# Substitutions in a minibinder against a Streptomyces response regulator

The binder covers a largely nonpolar surface on a Streptomyces response regulator transcription factor: the face of a helix near the end of the chain shown, its flanking loops, and the tip of an earlier helix.

Target sequence: MPDMSARERDMARMVALGLSNNDMARTLVISSKTVEAHLTRIFRKAGVRSRVGLVAVMSHPGPDGQ

Starting minibinder, 91 residues: SNNLSPEDRRSLRVIKAVFVQIIAALRAGKSAAELRDLVEQVIEVLKEYAHGPVAEKVIKKLEEIAKALKEDPEKGIKLLKELVEEVKAMA

Binder helix 1 lays Val14, Val18 and Gln21 along the target from Val52 to His60, while its Val20 and Ala24 reach target Leu17 and Gly18. From binder helix 2, Val42 and Val45 meet target Val52, and Tyr49 covers target Ala56 and Val57. All structures and outcomes here are computed, and none is measured in a laboratory. Each trial modifies the baseline, the best design up to that point.

## Trial 1: V45I

Isoleucine replaces binder Val45, which rests on target Val52. Computed binding goes down sharply, and the variant has no reliable placement on the target. The site probably lacks room for even one extra carbon.

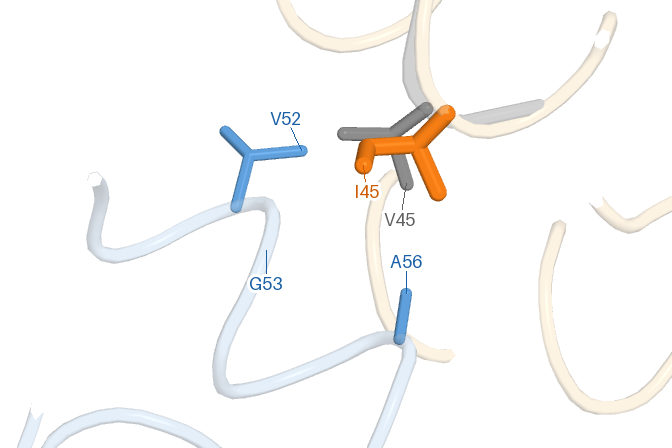
V45I overlaid on the baseline pose near target Val52, Gly53 and Ala56, with the old side chain gray, the new one orange and target residues blue. Only one of the repeated predictions is pictured each time, with dashes for its possible hydrogen bonds; the discussion ignores those that don't recur across predictions.

## Trial 2: R10K and E44R

Binder Arg10 grazes target His60, and binder Glu44 grazes target Arg49. Changing them to lysine and arginine is predicted to impair binding greatly. No dependable pose emerges. Repulsion between the new Arg44 and target Arg49 is plausible, but neither substitution is tested alone.

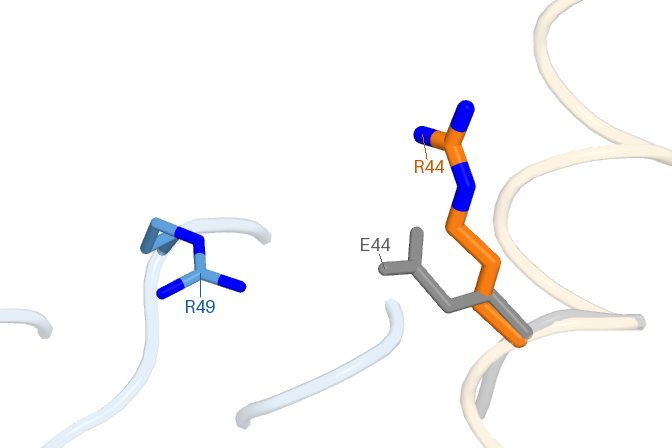
E44R overlaid on the baseline pose beside target Arg49.

## Trial 3: R10Y

Binder Arg10, in faint contact with target His60, becomes tyrosine. Computed binding goes down. The ring lies against target His60 and Pro61, while binder Val14 loses His60, suggesting that the new contact comes at a neighbor's expense.

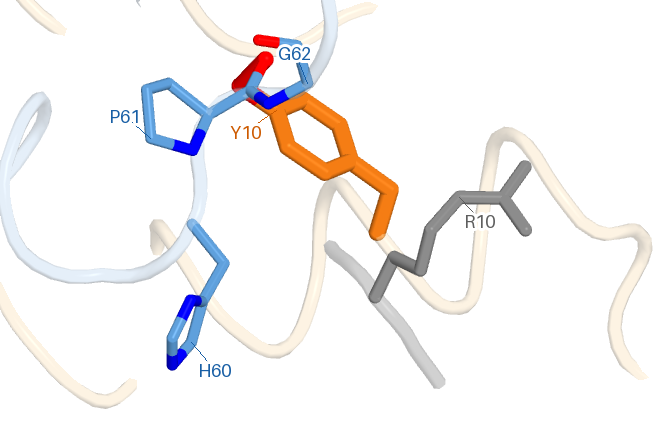
R10Y with target His60, Pro61 and Gly62.

## Trial 4: V45T

Threonine takes the place of binder Val45 against target Val52. The substitution is predicted to improve binding and joins the baseline. Thr45 keeps the same contact, so contacts alone do not explain the gain. Unlike isoleucine, it preserves valine's size, and its hydroxyl may suit the nearby target backbone.

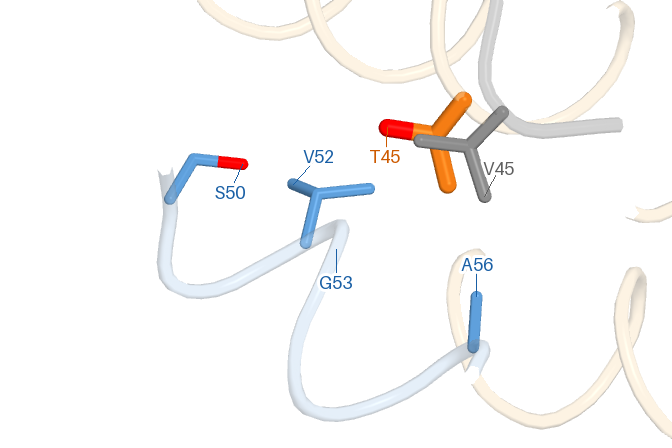
V45T with target Ser50, Val52, Gly53 and Ala56.

## Trial 5: T45R and Y49N

Binder Thr45, on target Val52, becomes arginine, and binder Tyr49, on target Ala56 and Val57, becomes asparagine. Computed binding drops steeply. The binder's position is left uncertain. Crowding by arginine, loss of the aromatic ring, or both could be responsible.

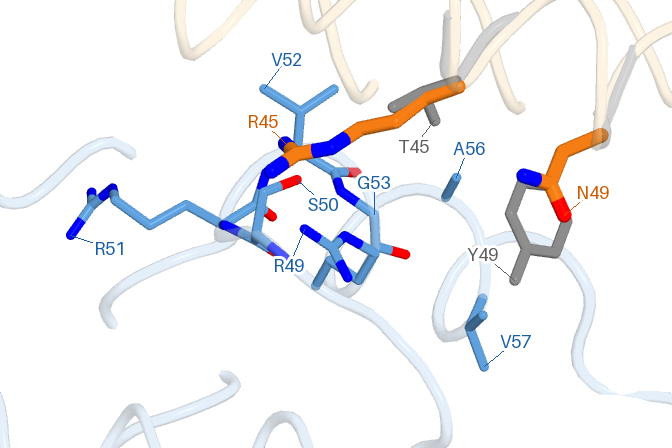
T45R and Y49N overlaid on the baseline pose near target Val52, Ala56 and Val57.

## Trial 6: Q41M

Methionine replaces binder Gln41, which lightly brushes target Ser50 and Val52. A large fall in computed binding follows, with no trustworthy pose. A long nonpolar side chain may be a poor neighbor for the serine hydroxyl.

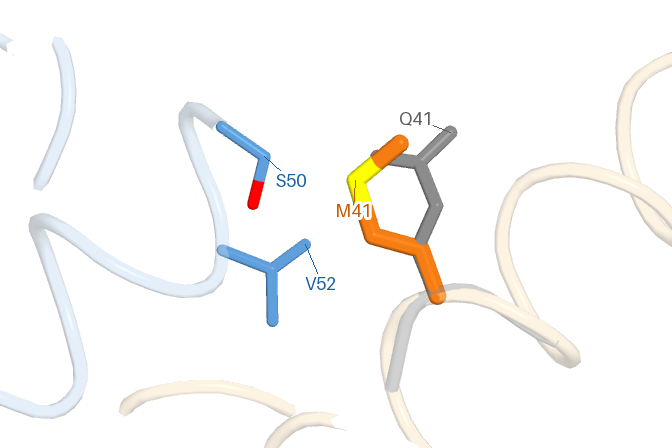
Q41M with target Ser50 and Val52.

## Trial 7: R10V

Binder Arg10, which in this baseline leans on target His60 and Gln66, becomes valine. Computed binding is essentially unchanged, and the baseline keeps arginine. Val10 contacts target His60 and Pro61, apparently an even trade.

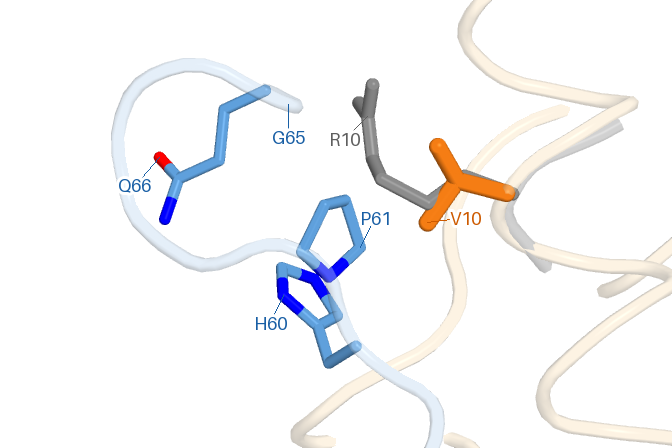
R10V with target His60, Pro61, Gly65 and Gln66.

## Trial 8: Q21L

Leucine replaces binder Gln21, which hydrogen-bonds to the backbone of target Val15 and touches target Val55. Computed binding goes up, and Q21L is carried forward. Leu21 nestles against target Arg51, Val52 and Val55. Binder Val18 now also reaches Val55, and binder Arg10 gains a hydrogen bond to the backbone of target Gly65. Fuller burial of the target's valines probably outweighs the hydrogen bond given up.

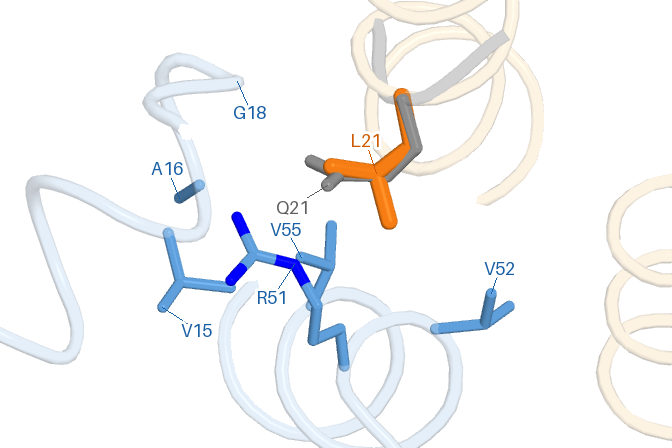
Q21L with target Val15, Arg51, Val52 and Val55.

## Trial 9: R10E and L21R

Binder Arg10, bonded to target Gly65, becomes glutamate, and binder Leu21, against target Arg51, Val52 and Val55, becomes arginine. Together they are predicted to impair binding severely. The complex has no well-defined arrangement. A positive charge among valines and beside target Arg51 is a likely problem, though R10E may contribute.

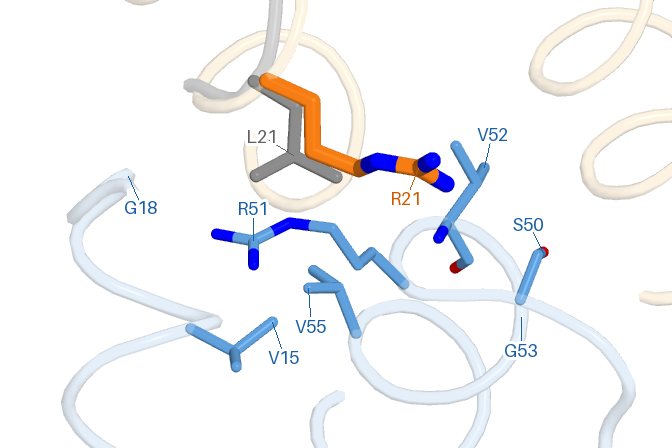
L21R overlaid on the baseline pose near target Arg51, Val52 and Val55.

## Trial 10: V18W

Tryptophan replaces binder Val18, which sits on target Val52, Val55 and Ala56. Computed binding goes far down, and the binder cannot be placed with confidence. So large a ring at the center of the interface probably holds the helices apart.

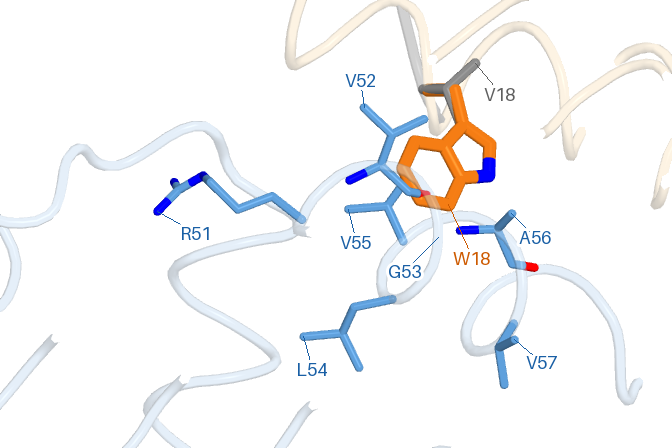
V18W overlaid on the baseline pose near target Val52, Val55 and Ala56.

## Trial 11: V14A

Binder Val14, in contact with target Ala56, is shortened to alanine. This is predicted to impair binding. Ala14 only skims target Ser59 and His60, and binder Arg10 loses target Gly65. A methyl group seems too small to cover Ala56.

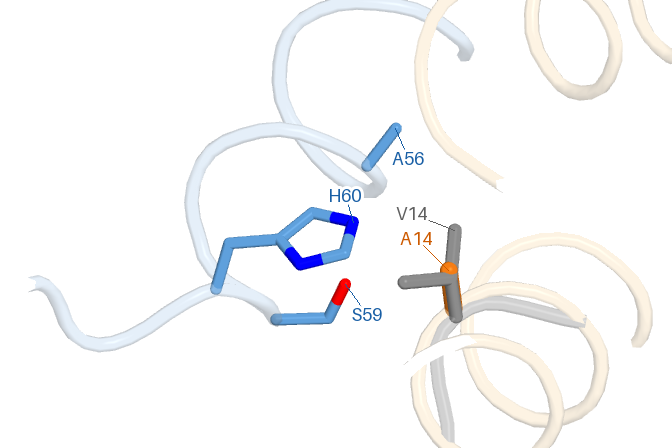
V14A with target Ala56, Ser59 and His60.

## Trial 12: R13Y

Tyrosine replaces binder Arg13, which just reaches target Ser59. The result is lower computed binding. Tyr13 makes the same marginal contact, while binder Arg10 loses target Gly65 and binder Tyr49 loses target His60. The ring may shift this end of the interface without adding useful packing.

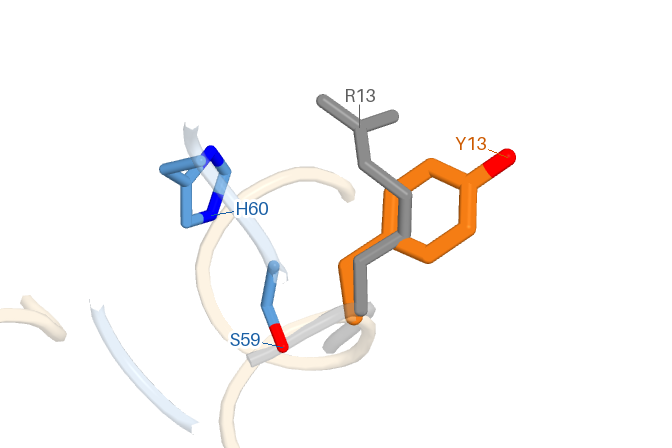
R13Y with target Ser59 and His60.

## Trial 13: S11A

Binder Ser11, which has no consistent target contact, becomes alanine. Computed binding holds about level, and the substitution is not kept. Ala11 also lacks a steady partner. Binder Arg13 gains a hydrogen bond to the backbone of target Ser59 as binder Arg10 loses its bond to target Gly65, changes that may cancel or matter little.

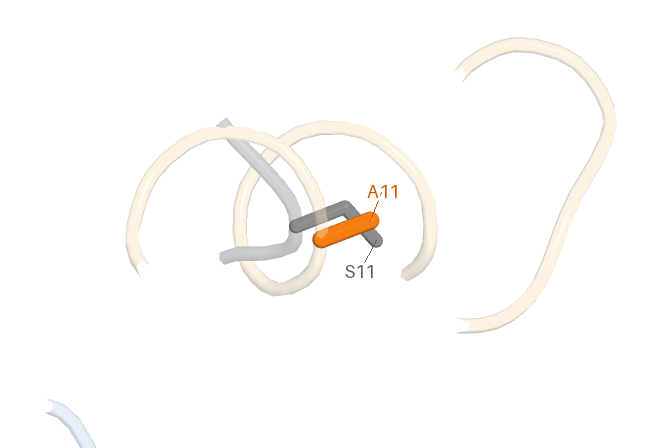
S11A, with no target residue near enough to draw.

## Trial 14: R10V and Q41D

Valine replaces binder Arg10, bonded to target Gly65, and aspartate replaces binder Gln41, which now rests on target Val52. The pair is predicted to improve binding, and both enter the baseline. Val10 meets target Pro61, and Asp41 hydrogen-bonds to target Ser50 while retaining Val52. Binder Arg13 also bonds to the backbone of target Ser59, and binder Val14 reaches target His60.

A short hydrogen-bond acceptor plausibly suits Ser50 better than glutamine or methionine does. The earlier neutral result for R10V hints at a role for Asp41, but that baseline differs and Q41D is not tested alone.

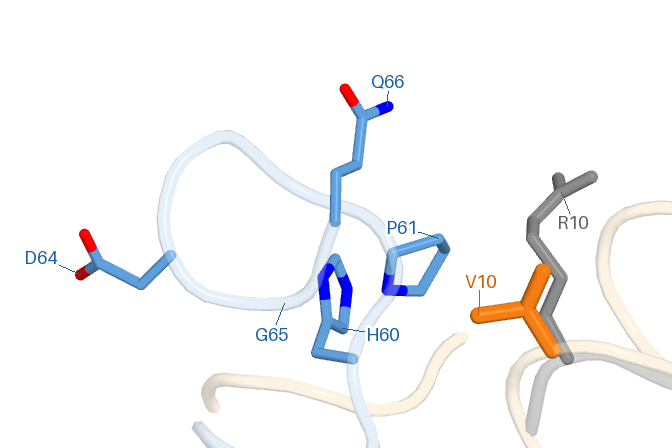
R10V with target His60, Pro61 and Gly65.

## Trial 15: V14W

Binder Val14, against target Ala56 and His60, is enlarged to tryptophan. Computed binding falls heavily. Trp14 touches target Ala56, Ser59 and His60, but binder Val10, Arg13 and Val18 lose their interactions with target Pro61, Ser59 and Val55, respectively. The ring probably props its neighbors away. Taken with V14A, this suggests a site for a medium-sized side chain.

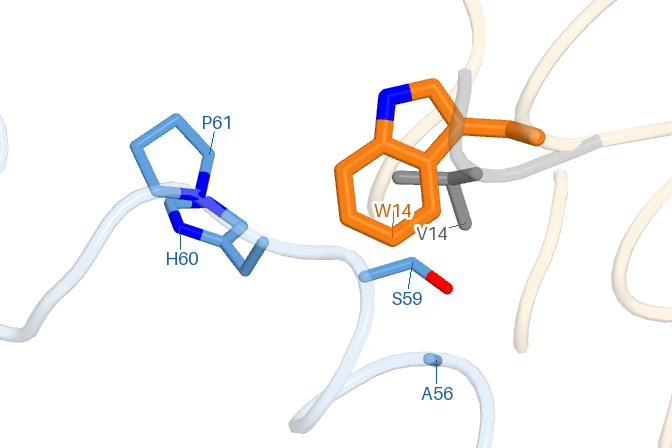
V14W with target Ala56, Ser59, His60 and Pro61.

## Trial 16: A17Y

Tyrosine replaces binder Ala17, which makes glancing contact with target Val55 and Ser59. The substitution is predicted to impair binding. Tyr17 packs more fully against both residues, so the contacts do not explain the decline.

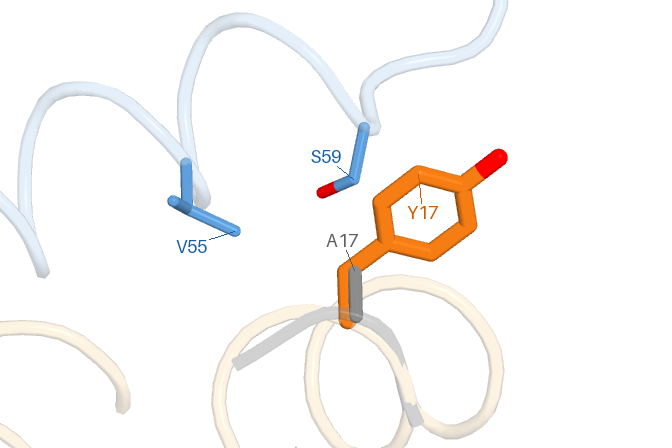
A17Y with target Val55 and Ser59.

## The design with R10V, Q21L, Q41D and V45T

The best design is the baseline from trial 14. Its computed binding is far above that of the starting design, and its interface is predicted with confidence.

Final sequence: SNNLSPEDRVSLRVIKAVFVLIIAALRAGKSAAELRDLVEDVIETLKEYAHGPVAEKVIKKLEEIAKALKEDPEKGIKLLKELVEEVKAMA

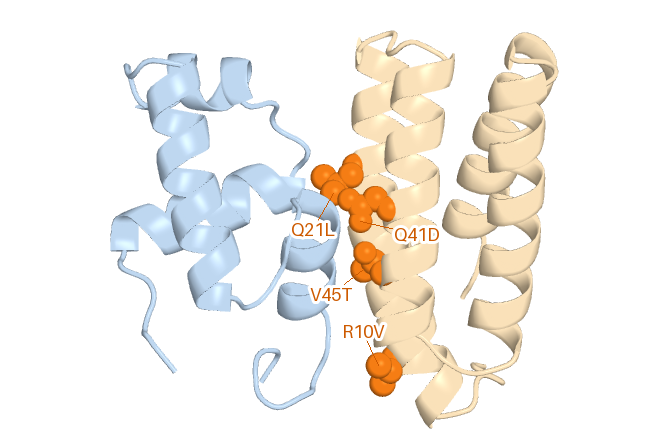
The final complex, with the target pale blue, the binder pale orange and the side chains changed from the start as orange spheres.

The predictions favor a closely fitted nonpolar core over target Val52, Val55 and Ala56, with valine at binder positions 14 and 18 and leucine at 21. Beside target Val52, they prefer compact polar side chains: threonine at binder position 45 and, in combination with Val10, an aspartate at 41 that bonds to target Ser50.

Binder Val20, Ala24, Val42 and Tyr49 extend the modelled packing, and binder Glu44 forms a salt bridge with target Arg49, although none of these is varied alone. At the rim, binder position 10 accepts valine or arginine, and Arg13 reaches the target backbone.

The predictions disfavor aromatic bulk at binder positions 10, 13, 14, 17 and 18, alanine at 14, methionine at 41, and even the small step up to isoleucine at 45. Arginine at 21, 44 or 45 also looks unfavorable, though that evidence comes only from paired substitutions.